The target is the protein with UniProt accession C3NG28, or a domain of it: MLIIIRPSGEIALKSPRSRRNFEHTLANNIRSVIKEGKIWRSQGVLFLEVNDNNKNIEELSKVFGIASFSPVMSIKSYNNNLEDIINKAKEVFAEIVKGKIFSVRAKRIGSHNFTSLDVQRKVGEALYPFSRGVNLENPEVEVFIEIRNDVAYFYYKIIKGPRGLPVGVAGKTVVLFSGGIDSPVATWMMMKRGSIPVILNFNLGGSVHRKFVLEELSVLRKWSGGHKLKLFIVNGTDVLIKLSQIEKRNRVVMLKRVMYKVAERLCDKANAKSITTGESLSQVSSQTMTNLYVTEYGIKYPIFRPLIGFDKEEIVELARKIGTYEYSIKLPEYCAISTKARTSVELDEVLKDEENLNIDYEKVLENSEVIEI

The starting binder is a 119-residue nanobody: EVQLVESGGGLVQPGGSLRLSCAASGFTFSRNYMSWVRQAPGKGLEWIGRIYTSGDTSYNPSLKSLVTISRDNSKNTLYLQMNSLRAEDTATYYCARMGRYLSEAFDIWGQGTTVTVSS

Predicted structure:
């Protein structure tokens, strides 16, 4: 089975050098996901030759950088003869248009002694006797002919891809990954922009917490374009002991600041240039404008919050689409940072407490368990 | 009147073993995470390990081979088994309760029991 793969429109708009890099990365990612296929680039598209099975279609639908793809029939050399194209179109499409209102779309790349409109008209005429008629605005079926130099491709399915950029083109981000509903969605959104996530988890619920984090990452691994996901699991207990020394109302924001500062050290270690969280504004009391300001104050790397403007229901919809929702809802409540107590804090108090606690963030990271998924 | 009371400390020779107990009262023990923490003379607090409501455990990596934490929910008792003890394990050993919320973790502590490892 031959498949035409159309890169995201954003890739097509890049400079020639950037475009080659992005298309090359996309091809490598597809090759990593579709093990026994042959892939090559040609004039702005990718071709994949692979065995006909539903698993390959499903896997392609999760490769960021793909706008759409189509299984095709082809004529290797039509001898610059429009009649050969018409005859093949009848062979491929007659049964498809039978008893239906249809339209023909044609596209040409290269030099030809006919126009795309000539192809549409002639093929439409040839298919009309099998059909119930033509409607260019609202057909029941639309058939496509794409002529690239001396090869004509015939298809009637256009399968949507996830769009975005190929994973790997945008560098690394450290993701603070609690394993709740929001952090897997934030991870997915960063991969959609071509970033490789490095996962940092503060384990608070033992083996049950670890289990569901691993389940969620196994799901996200299907979206990573063949890139492995590196997980750092930190036991937060020593941190919690130290936090018992400060005012109760400051502890939640302080714990988050500890997470951000450990994430800074992981950014240095992994050569990542940003920290990503699943936080949205005002979803919980610890995520008010003031508390988010205090939480990130003085942090060396930019904090990306791809969900900052998202409603909870929108996040749940994405989590279901991605496939992480069913695992996120099984996470025990005590594994998440509590939202019951009021957490309004003052910057100067938090900074003073932080200075007095003098936590060794490097050592917290050094004691992590490291897993590659 | 929430209480945690440690017992079982004392003098032990290097290479010896000791089992510490922590009796809990005044709260629903089976629904709380519990921890052991120690403080060597002149030193800061050092976390030993935590036991979850499931019975699952998590240990300080430097102590993992030397200690085992267990719980008996029917007796409201937390245990610390220590083996192959060294002079550096001389400390006051505390049990502590995790709070209802992470911001309240280590909200209740016992008075501690002293372990001395000396020949």
């Amino acid at each position: 089975m031959l498949i035409i793969i159309r890169p995201s429109g954003e890739i097509a708009l890049k400079s020639p050098r950037s475009r080659r890099n992005f298309e090359h990365t996309l091809a490598n990612n597809i090759r990593s996901v579709i093990k026994e296929g042959k892939i090559w680039r040609s004039q702005g598209v990718l071709f994949l030759e692979v065995n006909d099975n539903n698993k390959n279609i499903e896997e392609l639908s999760k490769v960021f950088g793909i706008a759409s793809f189509s299984p095709v029939m082809s004529i290797k050399s039509y001898n610059n003869n429009l009649e050969d194209i018409i005859n093949k179109a009848k062979e491929v499409f007659a049964e498809i248009v039978k008893g239906k209102i249809f339209s023909v779309r044609a596209k040409r790349i290269g030099s030809h002694n006919f126009t795309s409109l000539d192809v549409q008209r002639k093929v439409g005429e040839a298919l009309y006797p099998f059909s119930r008629g033509v409607n260019l605005e609202n057909p029941e079926v639309e058939v496509f002919i794409e002529i690239r130099n001396d090869v004509a491709y015939f298809y009637y399915k256009i399968i949507k891809g996830p769009r975005g950029l190929p994973v790997g083109v945008a560098g690394k981000t450290v993701v603070l990954f609690s394993g709740g509903i929001d952090s897997p969605v934030a991870t997915w959104m960063m991969m959609k922009r071509g970033s490789i996530p490095v996962i940092l988890n503060f384990n608070l619920g033992g083996s049950v917490h670890r289990k569901f984090v691993l389940e969620e990452l196994s799901v996200l691994r299907k979206w990573s374009g063949g890139h492995k996901l590196k997980l750092f699991i930190v036991n937060g207990t020593d941190v919690l002991i130290k936090l018992s020394q400060i005012e109760k109302r400051n502890r939640v924001v302080m714990l988050k600041r500890v997470m951000y500062k450990v994430a800074e050290r992981l950014c240095d270690k992994a050569n990542a240039k940003s920290i990503t969280t699943g936080e949205s504004l005002s979803q919980v009391s610890s995520q008010t404008m003031t508390n988010l300001y205090v939480t990130e104050y003085g942090i060396k790397y930019p904090i990306f919050r791809p969900l900052i403007g998202f409603d909870k229901e929108e996040i749940v919809e994405l989590a279901r689409k991605i496939g992480t929702y069913e695992y996120s809802i099984k996470l025990p409540e005590y594994c998440a940072i509590s939202t019951k107590a009021r957490t309004s804090v003052e910057l100067d108090e938090v900074l003073k407490d932080e200075e007095n606690l003098n936590i060794d963030y490097e050592k917290v990271l050094e004691n992590s368990e490291v897993i590659e998924i | 009147e929430v209480q945690l009371v440690e017992s079982g400390g004392g003098l032990v020779q290097p290479g010896g073993s000791l089992r510490l107990s922590c009796a809990a009262s005044g709260f629903t023990f089976s629904r709380n995470y519990m921890s052991w923490v120690r403080q060597a003379p002149g030193k800061g607090l050092e976390w030993i390990g935590r036991i979850y409501t499931s019975g699952d455990t998590s240990y300080n990596p430097s102590l993992k081979s030397l200690v085992t934490i267990s719980r008996d929910n029917s007796k409201n008792t937390l245990y610390l088994q220590m083996n192959s003890l060294r002079a550096e394990d001389t400390a006051t050993y505390y049990c502590a309760r995790m709070g209802r919320y992470l911001s309240e973790a280590f909200d209740i502590w016992g008075q501690g029991t002293t372990v001395t490892v000396s020949s």

Numbering runs sequentially along each chain, with no antibody scheme, and every target residue named here is numbered above 200. The interfaces are generated by a model and the binding effects predicted from them, so neither is measured.

The site centres on a target helix bearing T237, L240 and I241, flanked by the L204–S207 stretch and the segment from Y334 to K340. From the binder's CDR3, L102 and F106 cover hydrophobic side chains in and around this helix, helped by framework W47, while Y101 meets target K340. In CDR2, R50, D56 and S58 hydrogen-bond to target T237, S207 and N235 respectively. In CDR1, Y33 rests against target Y334. Each step edits the best design so far, called the parent.

The first step makes Y52H and F106M, and the variant underperforms in silico. In the parent, binder Y52 lies over target G205 and G206, and F106 covers L240, I241 and S244. Both replacements give up a broad ring, which may weaken packing. The model cannot place the variant reliably, however, and the two effects cannot be separated. The starting design remains the parent.

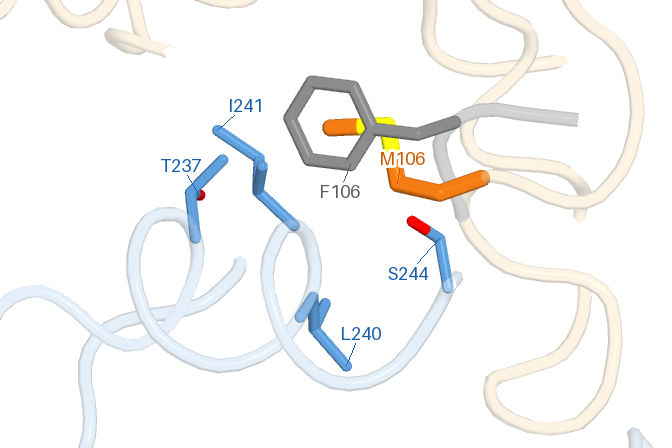
F106M is shown near target T237, L240, I241 and S244, with the old side chain gray, the new one orange and target residues blue. Each close-up shows one of several predicted models, with close polar atoms joined by dashes; the text goes by what most predictions agree on, which may be fewer bonds.

Step two combines N32Y, S58D and E104D for a predicted gain. Binder E104 only grazes target K248, whereas the shorter D104 forms a salt bridge with it and a backbone hydrogen bond with R251. Y32 brushes target Y334, and D58 gives up the bond to N235. Elsewhere, binder R100 pairs with target E333, and Y33 gains a backbone hydrogen bond with Y334. Better charge pairing is a plausible cause, though no replacement is tested alone. All three carry forward.

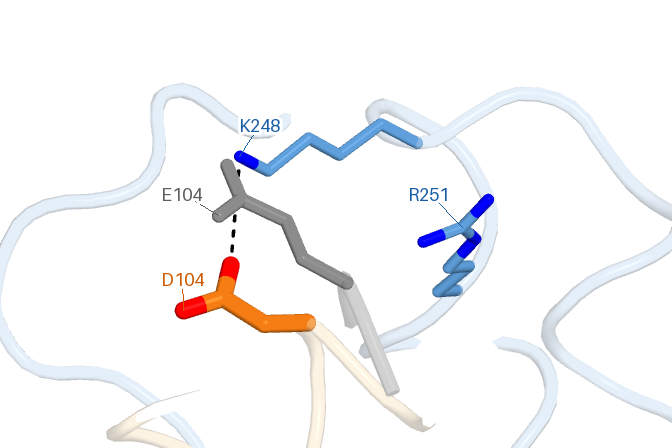
E104D is shown with target K248 and R251.

With M98W and L102F, the next design is less likely to bind, by the model. Binder W98 settles against target T237 and L240, where methionine makes only glancing contacts. F102 still finds hydrophobic partners, but lacks the main-chain hydrogen bonds that L102 makes with target A336 and I337. The bond between binder Y33 and target Y334 also goes. The added bulk may push CDR3 out of register with the target loop, and neither replacement is kept.

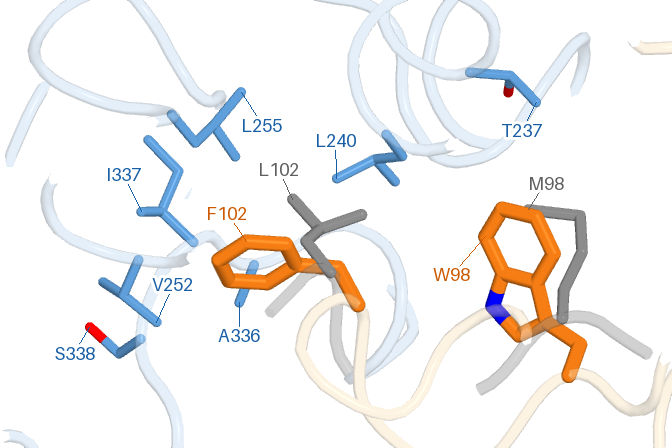
L102F and M98W are shown among target T237, L240, V252, L255, A336 and I337.

Step four tries D56T, M98W and A105M, and predicted affinity is about unchanged. Binder W98 again meets target T237 and L240, M105 reaches L240 and makes a backbone hydrogen bond with R251, and T56 has no stable partner. The binder shifts, gaining a bond from R50 to the backbone of target L204 but losing the one between Y33 and target Y334. These trades appear to cancel, and the parent stays.

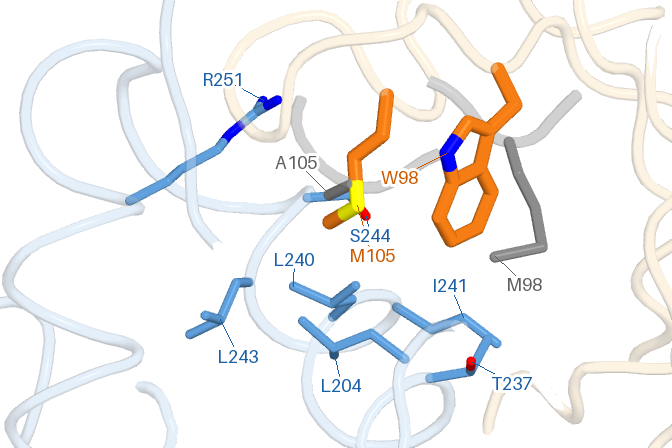
A105M and M98W are shown with target T237, L240, L243, S244 and R251.

Next, Y33L, Y101T, D104Y and A105V together bring a large predicted loss. In the parent, binder Y33 holds target Y334, Y101 lies along A336 and S338 and bonds to T339, D104 pairs with K248, and A105 sits against L243 and S244. Losing two aromatic contacts and a charge pair at once probably removes too much, but there is no dependable structure to check this against. The set is discarded.

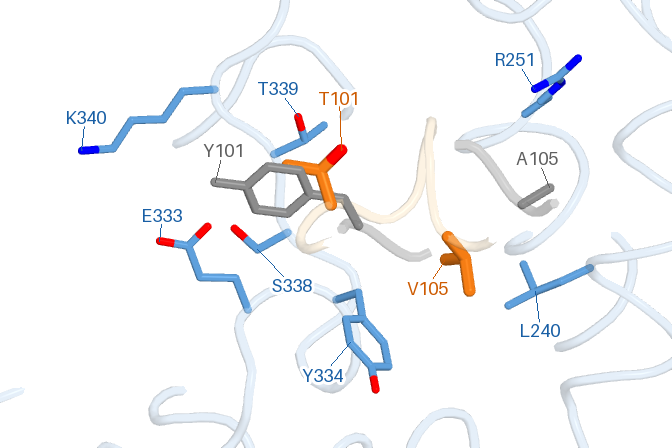
Y101T and A105V are shown near target L240, R251, S338, T339 and K340.

Step six introduces S54E, D58H, M98W and A105L, and predicted affinity increases greatly. Two idle binder positions now take part: E54 touches target V208, and H58 lies against N235 and T237 while hydrogen-bonding to D238. In a shifted pose, W98 spans target T237, L240, I241 and Y334, with a backbone hydrogen bond to Y334, and L105 covers L240 and S244. A broad indole suits this largely nonpolar surface, yet M98W also appears in two steps with no predicted gain, so any benefit seems to depend on the accompanying replacements. This design becomes the parent.

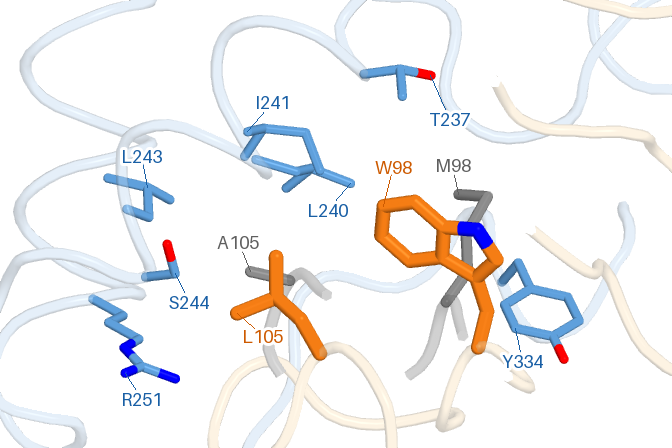
A105L and M98W are shown against target T237, L240, I241, S244 and Y334.

E54T with S62E performs about as well as the parent in silico. Binder position 54 exchanges packing against target V208 for a hydrogen bond to S207, apparently an even trade. Framework position 62 has no lasting contact with either side chain. Neither replacement is adopted.

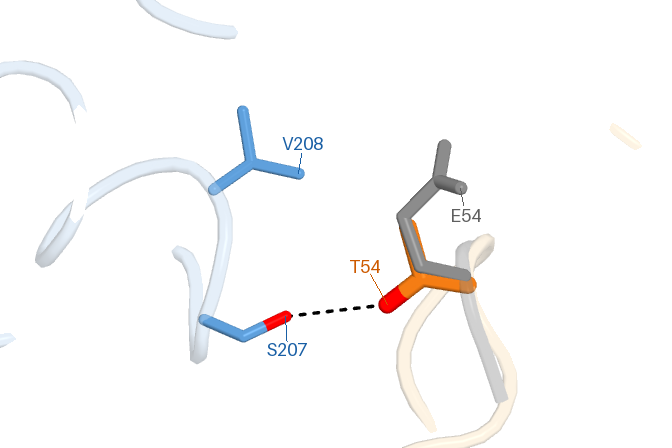
E54T is shown beside target S207 and V208.

Step eight makes R31W, Y33W, R50Y, W98Y and L102Y, and the result is far less likely to bind, by the model. Apart from the peripheral R31, these binder residues are closely engaged: Y33 and W98 with target Y334, R50 with the L204 backbone, and L102 with R251, V252 and S338. The variant has no trustworthy placement. Aromatic rings presumably cannot substitute freely for fitted shapes and hydrogen bonds, though no single replacement can be blamed. The parent is retained.

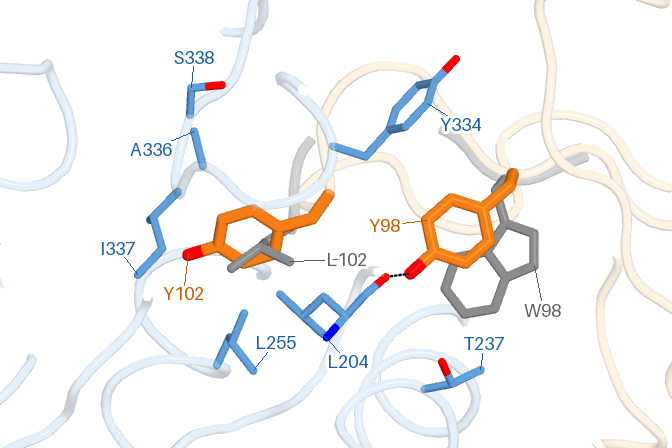
L102Y and W98Y are shown near target L204, T237, L255, Y334 and I337, with the old binder laid onto the new pose.

After E54T, S103E and F106M, predicted affinity decreases. Binder T54 again bonds to target S207, and E103 keeps most of serine's contacts while adding a bond to the A341 backbone. M106, however, scarcely reaches target I241, against which phenylalanine sits well, and binder W98 loses L240. Thinner packing on the helix is a reasonable explanation and fits the first step, although F106M is isolated in neither. The parent stands.

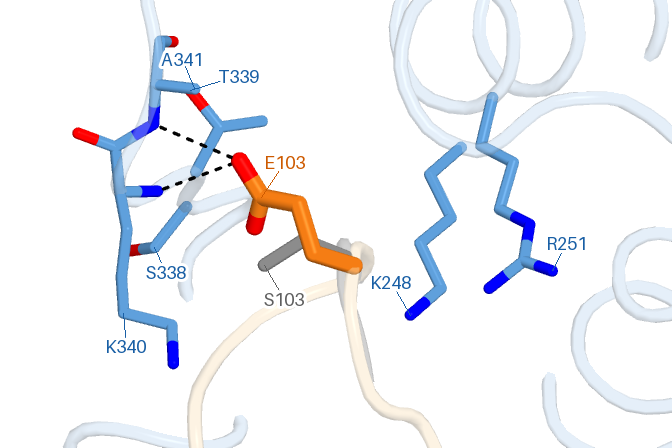
S103E is shown with target K248, R251, T339, K340 and A341.

Step ten, with Y52H, H58T and Y101D, underperforms by a wide margin in silico. Each replacement alters a binder ring that lies on the target: Y52 on G205 and G206, H58 on N235 and T237, and Y101 along S338 to K340. The hydrogen bonds from Y52 to target T237 and from H58 to D238 are also at stake. Smaller side chains may leave these surfaces uncovered, but the model finds no convincing arrangement. None is carried forward.

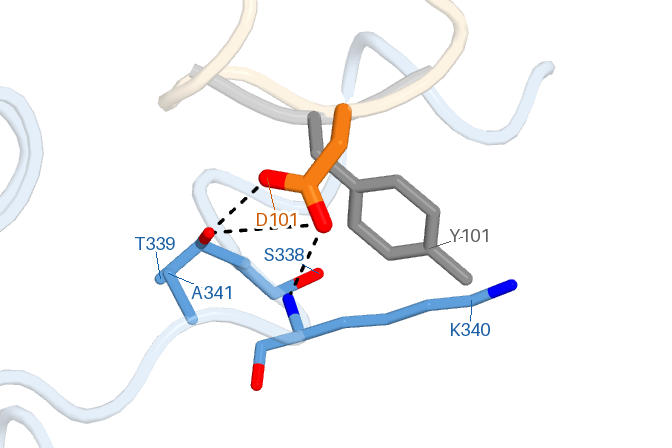
Y101D is shown beside target S338, T339, K340 and A341.

The combination of E54V, G99S, L102I, S103E and I108S gives a slight predicted gain. Binder I102 keeps the main-chain bond to target S338 and extends its packing to L240, L255 and I337, suggesting that isoleucine's branching suits this hydrophobic patch. E103 bonds to target T339 and the backbone of K340 and A341, and binder D104 gains a salt bridge with K340. V54 stays on target V208, S99 only skims Y334, and S108 makes no steady contact. Credit cannot be divided, and all five enter the parent.

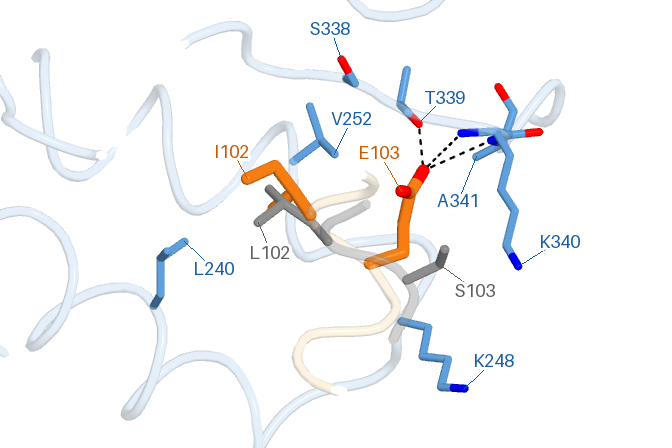
L102I and S103E are shown among target L240, K248, V252, S338, T339, K340 and A341.

Step twelve pairs H58F with S99W, and predicted affinity decreases sharply. Phenylalanine cannot supply the hydrogen bond that binder H58 makes with target D238. Tryptophan at 99 may also crowd the space near target Y334, so far occupied only by glycine or serine. Either could matter, and the modelled complex is too uncertain to decide. Both are dropped.

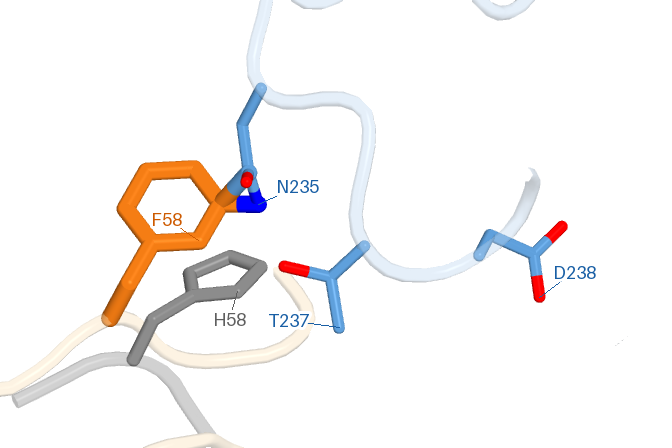
H58F is shown with target N235, T237 and D238.

R100H alone leaves the design about as likely to bind, by the model. Binder H100 still lies against target E333 and Y334, with a hydrogen bond to E333 in place of arginine's salt bridge. A full positive charge therefore seems dispensable here when packing and a polar contact survive. The parent keeps R100.

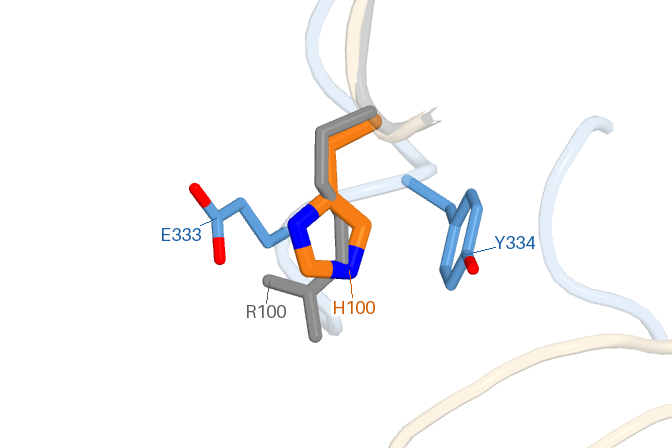
R100H is shown beside target E333 and Y334.

Step fourteen makes R50Y, V54T and S108I, with a large predicted loss. Binder R50 links the backbone of target L204 to T237 through hydrogen bonds, whereas Y50 bonds to N235 and D238 instead. Binder Y33 picks up the L204 backbone but loses its bond to Y334 and its contact with G205, and W47 leaves T237. T54 only brushes target S207 and V208, and I108 has no stable partner. Disruption around position 50 is the likeliest cause, though unproven, and new hydrogen bonds evidently need not repay those lost. The parent is unchanged.

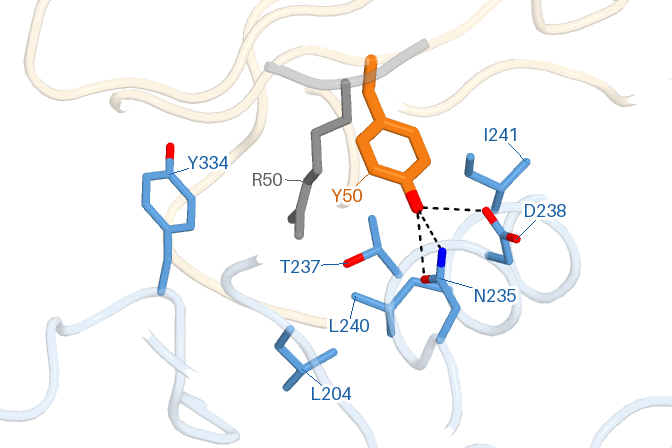
R50Y is shown near target L204, N235, T237, D238, I241 and Y334.

The best design overall comes from step eleven and far outperforms the start in silico. It carries N32Y, S54V, S58H, M98W, G99S, L102I, S103E, E104D, A105L and I108S.

Its sequence is: EVQLVESGGGLVQPGGSLRLSCAASGFTFSRYYMSWVRQAPGKGLEWIGRIYTVGDTHYNPSLKSLVTISRDNSKNTLYLQMNSLRAEDTATYYCARWSRYIEDLFDSWGQGTTVTVSS

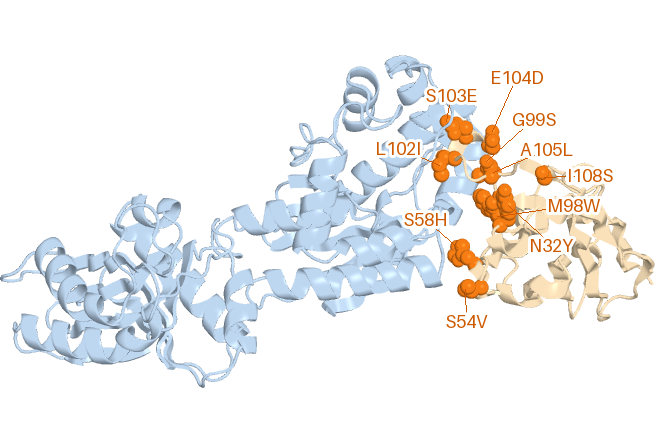
The whole final complex is shown with the target pale blue, the binder pale orange and the side chains that differ from the start as orange spheres.

Against this target, the predictions favor a hydrophobic centre: binder tryptophan at 98, leucine at 105 and phenylalanine at 106 around target L240 and I241, supported by W47, with a branched aliphatic residue at 102 facing V252, L255 and I337. Around it, they favor tyrosines at binder 33, 52 and 101, arginine at 50 to link target L204 and T237, and histidine at 58 for D238. Acidic residues suit binder 56, 103 and 104, which meet target S207, the T339–A341 loop, and K248 and K340 respectively. Binder positions 54, 62 and 100 appear more tolerant.

The predictions weigh against aromatic rings at binder 50 and 102, great bulk at 99, methionine at 106, and giving up the interface tyrosines, H58 or D104. Each of these cautions rests on combined replacements, so it marks a risk rather than an isolated effect.